How does a small protein hold on to a helix whose exposed face mixes greasy side chains with polar and charged ones? It has to cover valines and a phenylalanine without leaving nearby glutamine, serine and arginine short of partners. That is the problem at this site on a D-alanyl-D-alanine dipeptidase from Micromonosporaceae. All structures and effects on binding described here are computed, and none rests on a laboratory measurement.

The target sequence is: MSLDESTDALVDVAASAPLTVAPGRHALLRFGVVQRLVVAQSLLPRSVRFVVVAGHDLRDATHLTGGAVDLTLFSVDGGLPAQLPCCHGDPVAPAAPRRLQSLIGALGAAGLVNDPRRWWHWSYGDSPWADTTGAAHARYGPVPRL

The starting minibinder, with 73 residues, is: MKEKAPILFYDPSKREPDTAIIENAELYPDSHRQRLDKDYKFDGDKKLVLKPGDYDVYQLRYQGKLRVIIVKR

Backbone model:
């Protein structure tokens, strides 16, 4: 890989890639995370689509680096779920076990790791990712300003 | 006219992606699925060769510059 992911800038997801961000949300992520989300989207069947809900957020200790992303699924009929993941609540997992397993498989194949306590929370290049994968170091550090 | 762009090539059967440079990125349309019937060598970079098969191609922007991801299906 010719790119140094440790220096990736935060990017506006909706402006940078063909990924959906939930209405009313503005998601910033490290570019390496955006790339891997695009890979995950490629690995999913067309009937399974995910929605980016949150990225870098100085008010959430688990979203300080741009390496963590909150995701959910579109419903089967193409609508958004009634409750979206957020830092203030514990949203109910989608009632779509096969589609959720497809999402989990695609994100894992793209190199992201899931938070076992928060089904919507995924990491790449941050401390939870390094701990789960056995990498010697996280690739991304905190980004203190917007 | 011609815009050079880095390519990230992802093959799920491999642990690390490959990279290459496209010499004429405007010939790559918006995100699409591409079938190849024979070997394809990238313009201007001959160390990456795509074998016949199905691929997804995505265009991304990083700081205003084009980046391309190719995923082997």
């Amino acid at each position: 890989m010719s790119l140094d992911e440790s220096t990736d800038a935060l990017v506006d997801v909706a402006a940078s890639a063909p990924l959906t961000v939930a209405p009313g949300r503005h998601a910033l992520l490290r570019f390496g995370v955006v790339q891997r989300l695009v890979v995950a989207q490629s690995l999913l069947p067309r009937s399974v689509r995910f929605v980016v809900v949150a990225g870098h957020d100085l008010r959430d200790a688990t979203h300080l680096t741009g390496g963590a992303v909150d995701l959910t699924l579109f419903s089967v009929d193409g609508g958004l779920p009634a409750q979206l993941p957020c830092c203030h609540g514990d949203p109910v997992a989608p009632a779509a076990p096969r589609r959720l397993q497809s999402l989990i498989g695609a994100l894992g194949a793209a190199g992201l790791v899931n938070d076992p306590r928060r089904w919507w929370h995924w990491s790449y290049g941050d401390s939870p990712w390094a701990d789960t994968t056995g990498a010697a170091h996280a690739r991304y550090g905190p980004v203190p300003r917007l | 006219m011609k815009e050079k762009a880095p390519i990230l090539f992802y093959d799920p059967s491999k642990r690390e992606p490959d990279t290459a440079i496209i010499e004429n990125a405007e010939l790559y349309p918006d995100s699409h699925r591409q079938r190849l019937d024979k070997d394809y060598k990238f313009d201007g970079d001959k160390k990456l060769v795509l074998k016949p098969g199905d691929y997804d191609v995505y265009q991304l922007r990083y700081q205003g510059k084009l980046r391309v991801i190719i995923v082997k299906r």

In the starting model, binder residues Y58, L60 and Y62 on the fourth strand and I69 and V71 on the fifth cover the target's helix from F31 to S42 and the segment from A9 to A17. Each candidate is made from the running best, initially this design, and compared with it. Edits always refer to the binder.

What does Y10->W do on the first strand? It is predicted to be neutral, and the running best is unchanged. The tyrosine rests on the target's V39 and hydrogen-bonds to the backbone of A109. Tryptophan gives up that bond but spreads over the target's R36, V39 and A110, so the broader contact may just repay the loss.

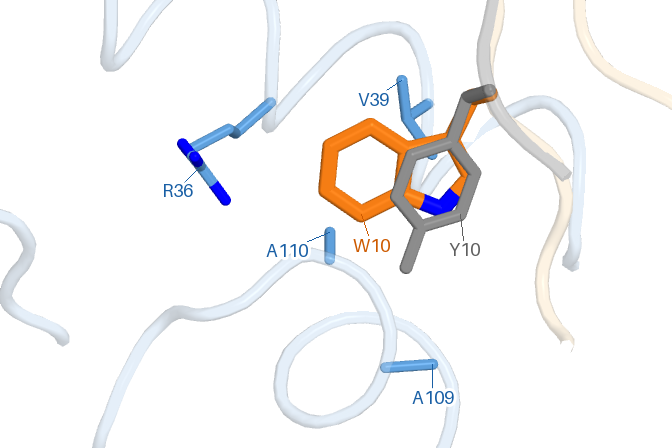
Y10->W beside target R36, V39, A109 and A110, with the old side chain gray, the new one orange and target residues blue. Throughout, dashed lines are the polar contacts of just the one model drawn; the text follows the consensus of the predictions, so the two can differ.

How do I69->W and R73->L fare together? The candidate ranks far lower and is dropped. I69 had fitted against the target's Q35 and V38, while the terminal R73 had hydrogen-bonded to the backbone of S42. No reliable pose emerges for the variant. Tryptophan may crowd the helix, and leucine has no side-chain donor, but these effects cannot be separated.

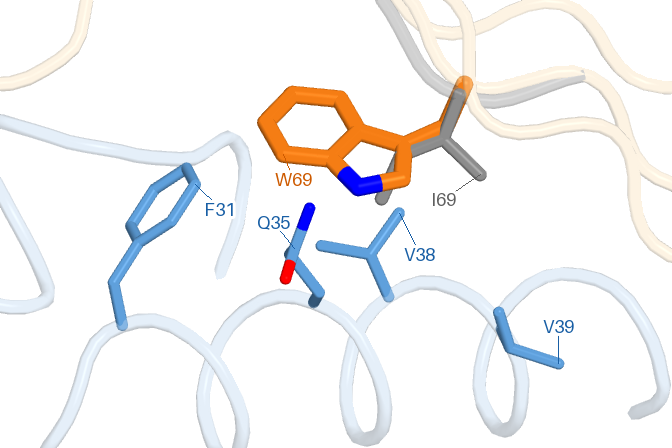
I69->W laid onto the earlier pose, near target F31, Q35, V38 and V39.

What follows from T19->F, Y62->M and V71->T? By the score, the result is far inferior and is set aside. On the target, T19 had touched M1, V71 had met V39 and S42, and Y62 had covered A9, V11 and F31 while hydrogen-bonding to the A9 backbone. The new binder cannot be placed with confidence. Losing the tyrosine's ring and hydroxyl is only one possible cause.

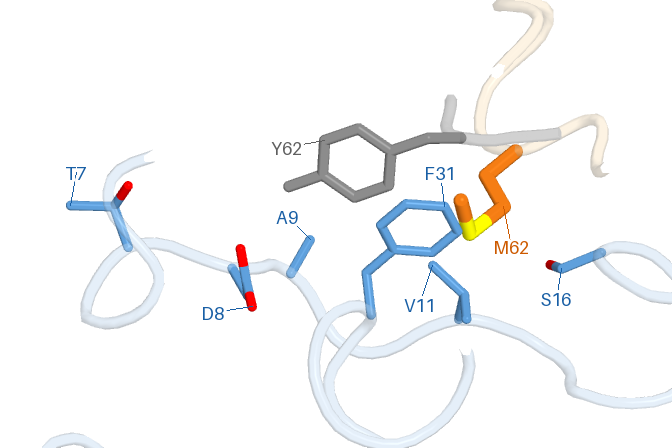
Y62->M superimposed on the earlier pose, with target A9, V11 and F31 among its neighbors.

Where do L60->V and Y62->K leave the fourth strand? This candidate ranks lower and is not kept. Leucine reaches the target's A17, F31, Q35 and V38, whereas the shorter valine reaches only A17 and F31. Lysine keeps the F31 contact and forms a salt bridge with target D8, but lets go of A9 and V11. The new ion pair apparently cannot make up for the lost packing and backbone hydrogen bond.

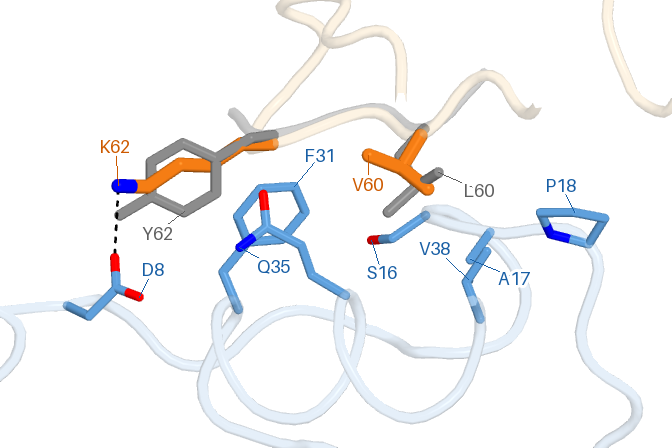
L60->V and Y62->K near target D8, A17, F31, Q35 and V38.

What happens when Y10->W is paired with Y28->L? The pair is predicted to be beneficial and becomes the running best. W10 again trades its hydrogen bond for contact with the target's R36, V39 and A110, and binder D56 loses its packing against target S42. Since Y10->W alone was neutral, the gain seems to need Y28->L. Yet loop position 28 has no lasting target contact before or after, so the contacts do not explain it.

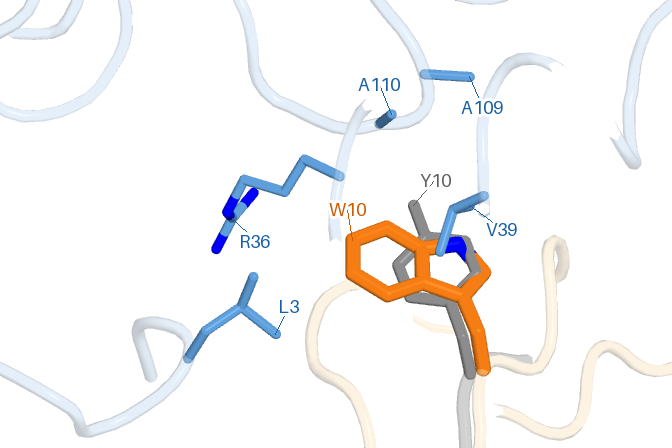
Y10->W among target L3, R36, V39, A109 and A110.

What is the effect of P17->F in a binder loop? It ranks higher and is carried forward. Proline made no persistent contact, but phenylalanine lies against the target's Q35 and V39. Nearby, binder R15 gains a backbone hydrogen bond to target R36, and E16 forms a salt bridge with that arginine. Binder D56 regains its packing on target S42, while L8 slips off target Q35. The ring probably helps by covering exposed helix surface, and removing proline may also let the loop settle.

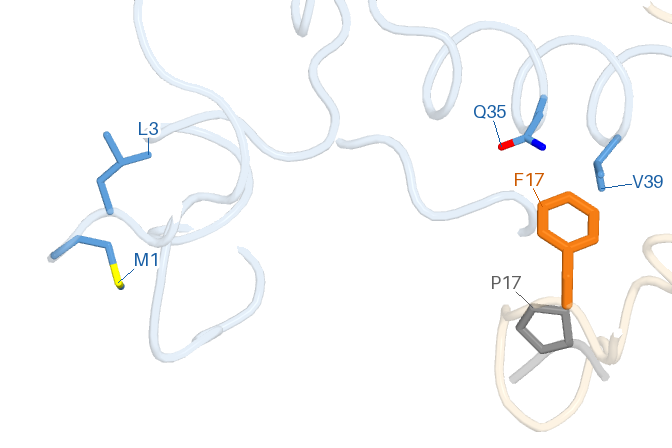
P17->F with target M1, L3, Q35 and V39.

How does the design respond to L8->H and Y58->F? Its rank is about the same, and neither edit is kept. Position 8 only grazes the target's Q35 with either side chain. At position 58, phenylalanine stays on the target's V38 and S42 but loses the tyrosine's contact with P18 and its hydrogen bond to the S42 backbone. The ring seems to matter more than its hydroxyl.

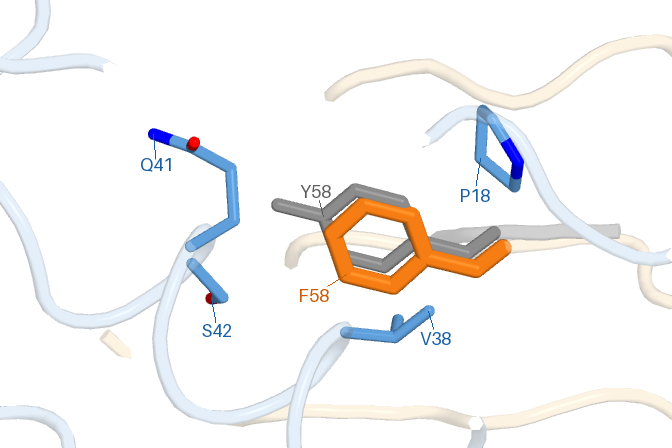
Y58->F beside target P18, V38, Q41 and S42.

What does E16->S change on its own? The score finds it neither superior nor inferior, so the running best stands. Glutamate's salt bridge with the target's R36 disappears, and serine scarcely reaches the arginine. That bridge evidently adds little, perhaps because water competes well for both charges.

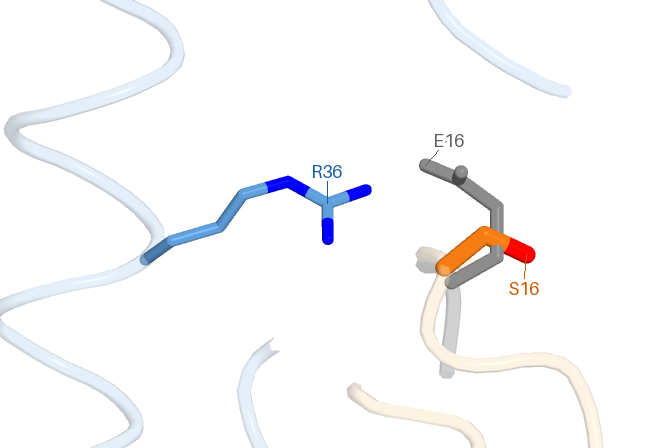
E16->S next to target R36.

How do E16->R, Q59->V and V71->M work out? They are predicted to be strongly deleterious and are discarded. E16 had paired with the target's R36, Q59 had brushed P18, and V71 had sat on V39 and S42. With no trustworthy pose for the variant, explanations are guesses: arginine could repel the target's R36, and methionine could be too long for valine's place.

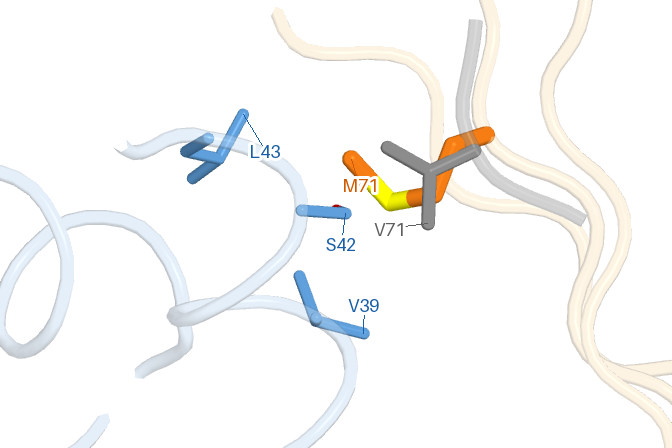
V71->M near target V39, S42 and L43.

What comes of R33->H, Q63->K and I69->L? The candidate ranks level with the running best and does not replace it. Histidine removes a positive charge that lay near the target's R46, and position 63 remains at the fringe of target A9. Leucine preserves isoleucine's contacts with the target's Q35 and V38 and adds V39. Position 69 thus appears to accept another aliphatic side chain of the same size.

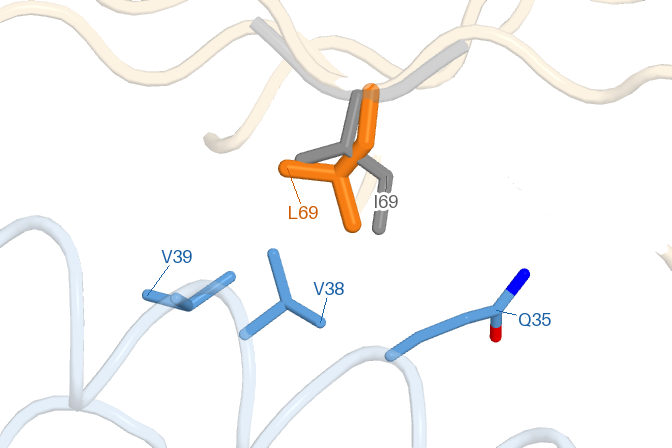
I69->L against target Q35, V38 and V39.

What if E16->S is combined with L60->F? The combination is far inferior by the score and is rejected. E16 had bridged to the target's R36, and L60 had nestled among A17, F31, Q35 and V38. The variant has no dependable pose. Because E16->S alone was neutral, L60->F is the likely cause, suggesting that a rigid aromatic ring does not fit where leucine does.

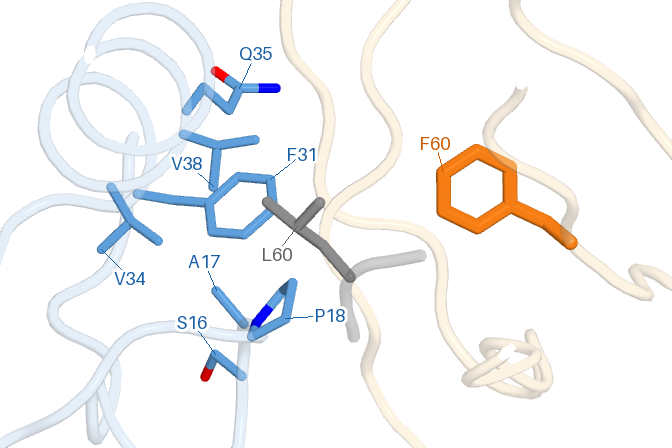
L60->F overlaid on the earlier pose, amid target A17, F31, Q35 and V38.

How do F17->P, D54->E and V71->T compare with the running best? They rank much lower and are not adopted. Proline leaves the target's Q35 and V39 and only skims M1. The binder also loses the links from R15 and E16 to target R36, and the hydrogen bond from D56 to target S42. Threonine hydrogen-bonds to that serine but no longer covers V39, while position 54 stays out of steady contact. Undoing P17->F plausibly costs something, though V71->T may contribute too.

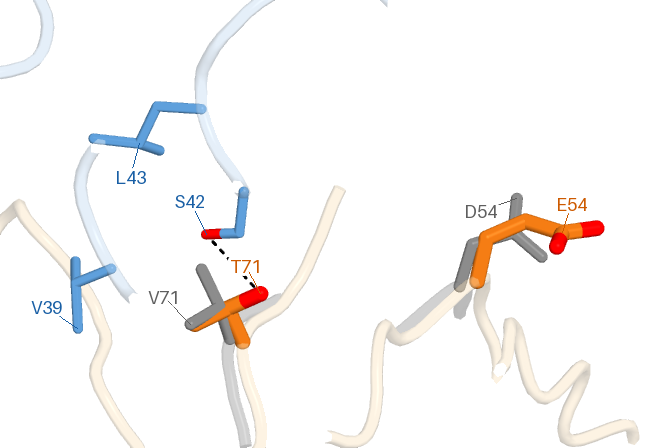
V71->T and D54->E, shown with target V39, S42 and L43.

What is predicted for W10->I, D30->I and L60->F? The set is strongly deleterious in the prediction, and the running best remains. W10 had covered the target's R36, V39 and A110, D30 had lightly met P18, and L60 had filled the space between A17 and the helix. No convincing pose is found. This fits the earlier suspicion about F60, although the other edits may share responsibility.

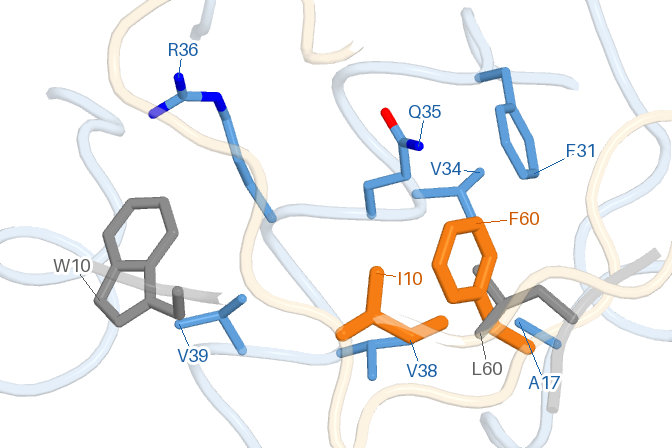
L60->F and W10->I placed on the earlier pose, near target A17, F31, Q35, R36, V38 and V39.

Where do F17->L and R73->Y place the design? It ranks far below the running best and goes no further. Leucine hardly reaches the target's Q35 and V39, and tyrosine fails to replace arginine's hydrogen bond to the S42 backbone. Binder W10 and R15 also lose contacts with target R36, and Y58 loses target P18. The interface seems to loosen at both ends of the helix, and either edit could be responsible.

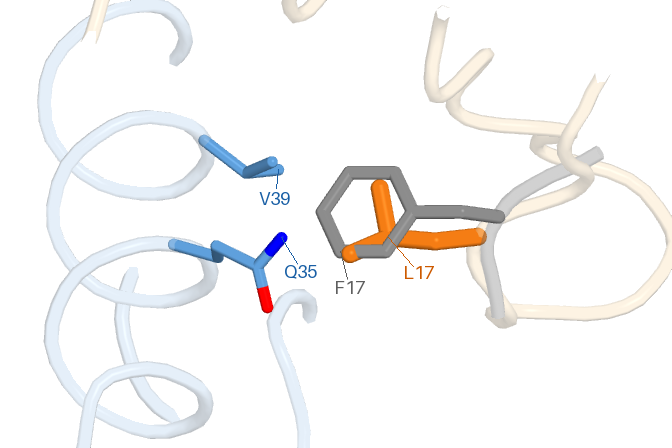
F17->L beside target Q35 and V39.

What do W10->F, E16->G and Q59->K bring? The candidate is superior by the score and becomes the running best. F10 keeps the target's V39 and exchanges R36 and A110 for L43. Glycine gives up the salt bridge to target R36, and K59 only brushes target S16 and P18. Binder P12 now meets target L43 and L8 returns to target Q35, although R15 loses its bond to target R36 and F17 leaves target Q35. Nonpolar packing around L43 may outweigh these losses, but no single edit can be credited.

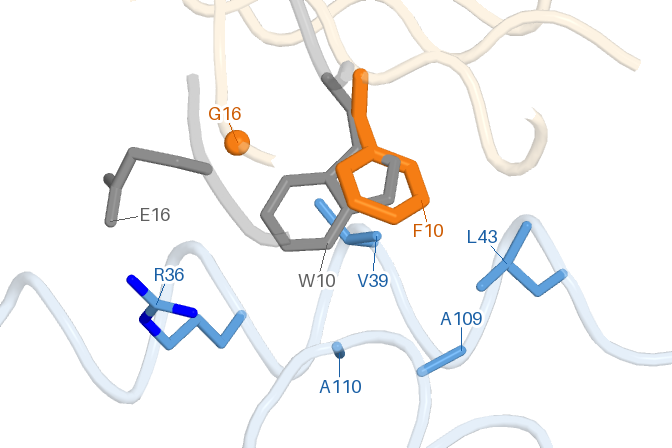
W10->F and E16->G with target R36, V39, L43, A109 and A110.

How does Y58->F behave alone in this setting? It is predicted to be neutral, so tyrosine stays. Both rings lie against the target's P18, V38 and S42, which supports the inference that the hydroxyl is dispensable here.

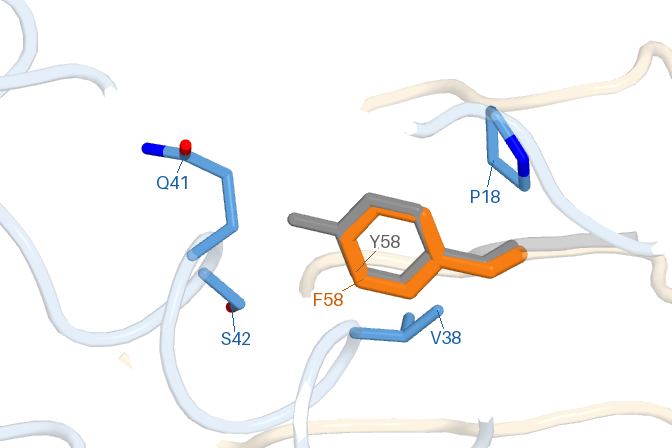
Y58->F near target P18, V38, Q41 and S42.

What results from F10->W and K72->R? The candidate ranks far lower and is not retained. The binder shifts on the target, moving position 10 from the target's V39 and L43 to A17 and P18. Binder L8 and P12 lose their contacts with target Q35 and L43, respectively, while position 72 has no stable contact either way. Tryptophan was tolerated earlier, so any harm from its bulk probably depends on the surrounding edits, and K72->R cannot be ruled out.

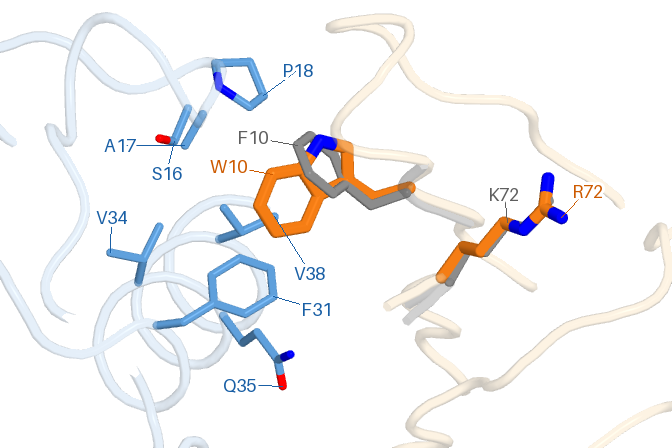
F10->W and K72->R, with the old binder laid onto the new pose, alongside target A17, P18, F31, Q35 and V38.

The best design overall differs from the start by Y10->F, E16->G, P17->F, Y28->L and Q59->K. It ranks far higher than the starting design, and its interface is predicted with confidence.

Its sequence is: MKEKAPILFFDPSKRGFDTAIIENAELLPDSHRQRLDKDYKFDGDKKLVLKPGDYDVYKLRYQGKLRVIIVKR

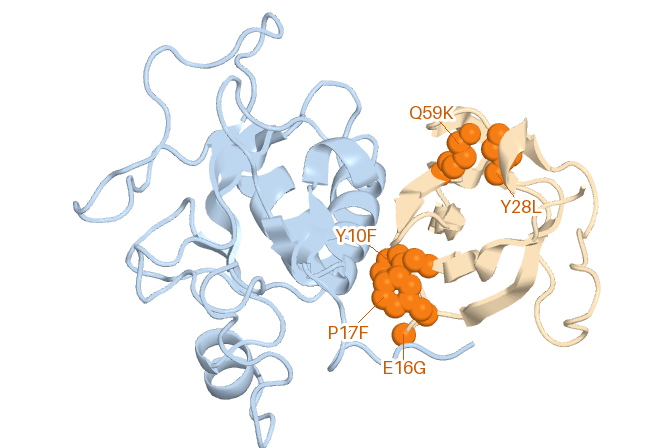
The whole final complex, with the target pale blue, the binder pale orange and side chains that differ from the start as orange spheres.

For this target, the predictions favor close nonpolar coverage of the helix from F31 to L43. At the center, they favor leucine at binder position 60, isoleucine or leucine at 69, valine at 71 and either tyrosine or phenylalanine at 58. Phenylalanine at 17 covers the target's V39, and phenylalanine at 10 joins P12 on the target's L43. Binder Y62 supplies both a ring for the target's F31 and a hydroxyl for the A9 backbone. The final model also keeps hydrogen bonds from binder D56 and R73 to target S42, and between the backbones of binder R61 and target S16, though their individual worth is untested.

The predictions argue against trading packing for a salt bridge, enlarging position 60 to phenylalanine or giving up the ring at 17. They also counsel caution with a smaller residue at 60, replacements at 62, 71 and 73, and tryptophan at 69 or at 10 in the final design, although each of these was tried only alongside other edits.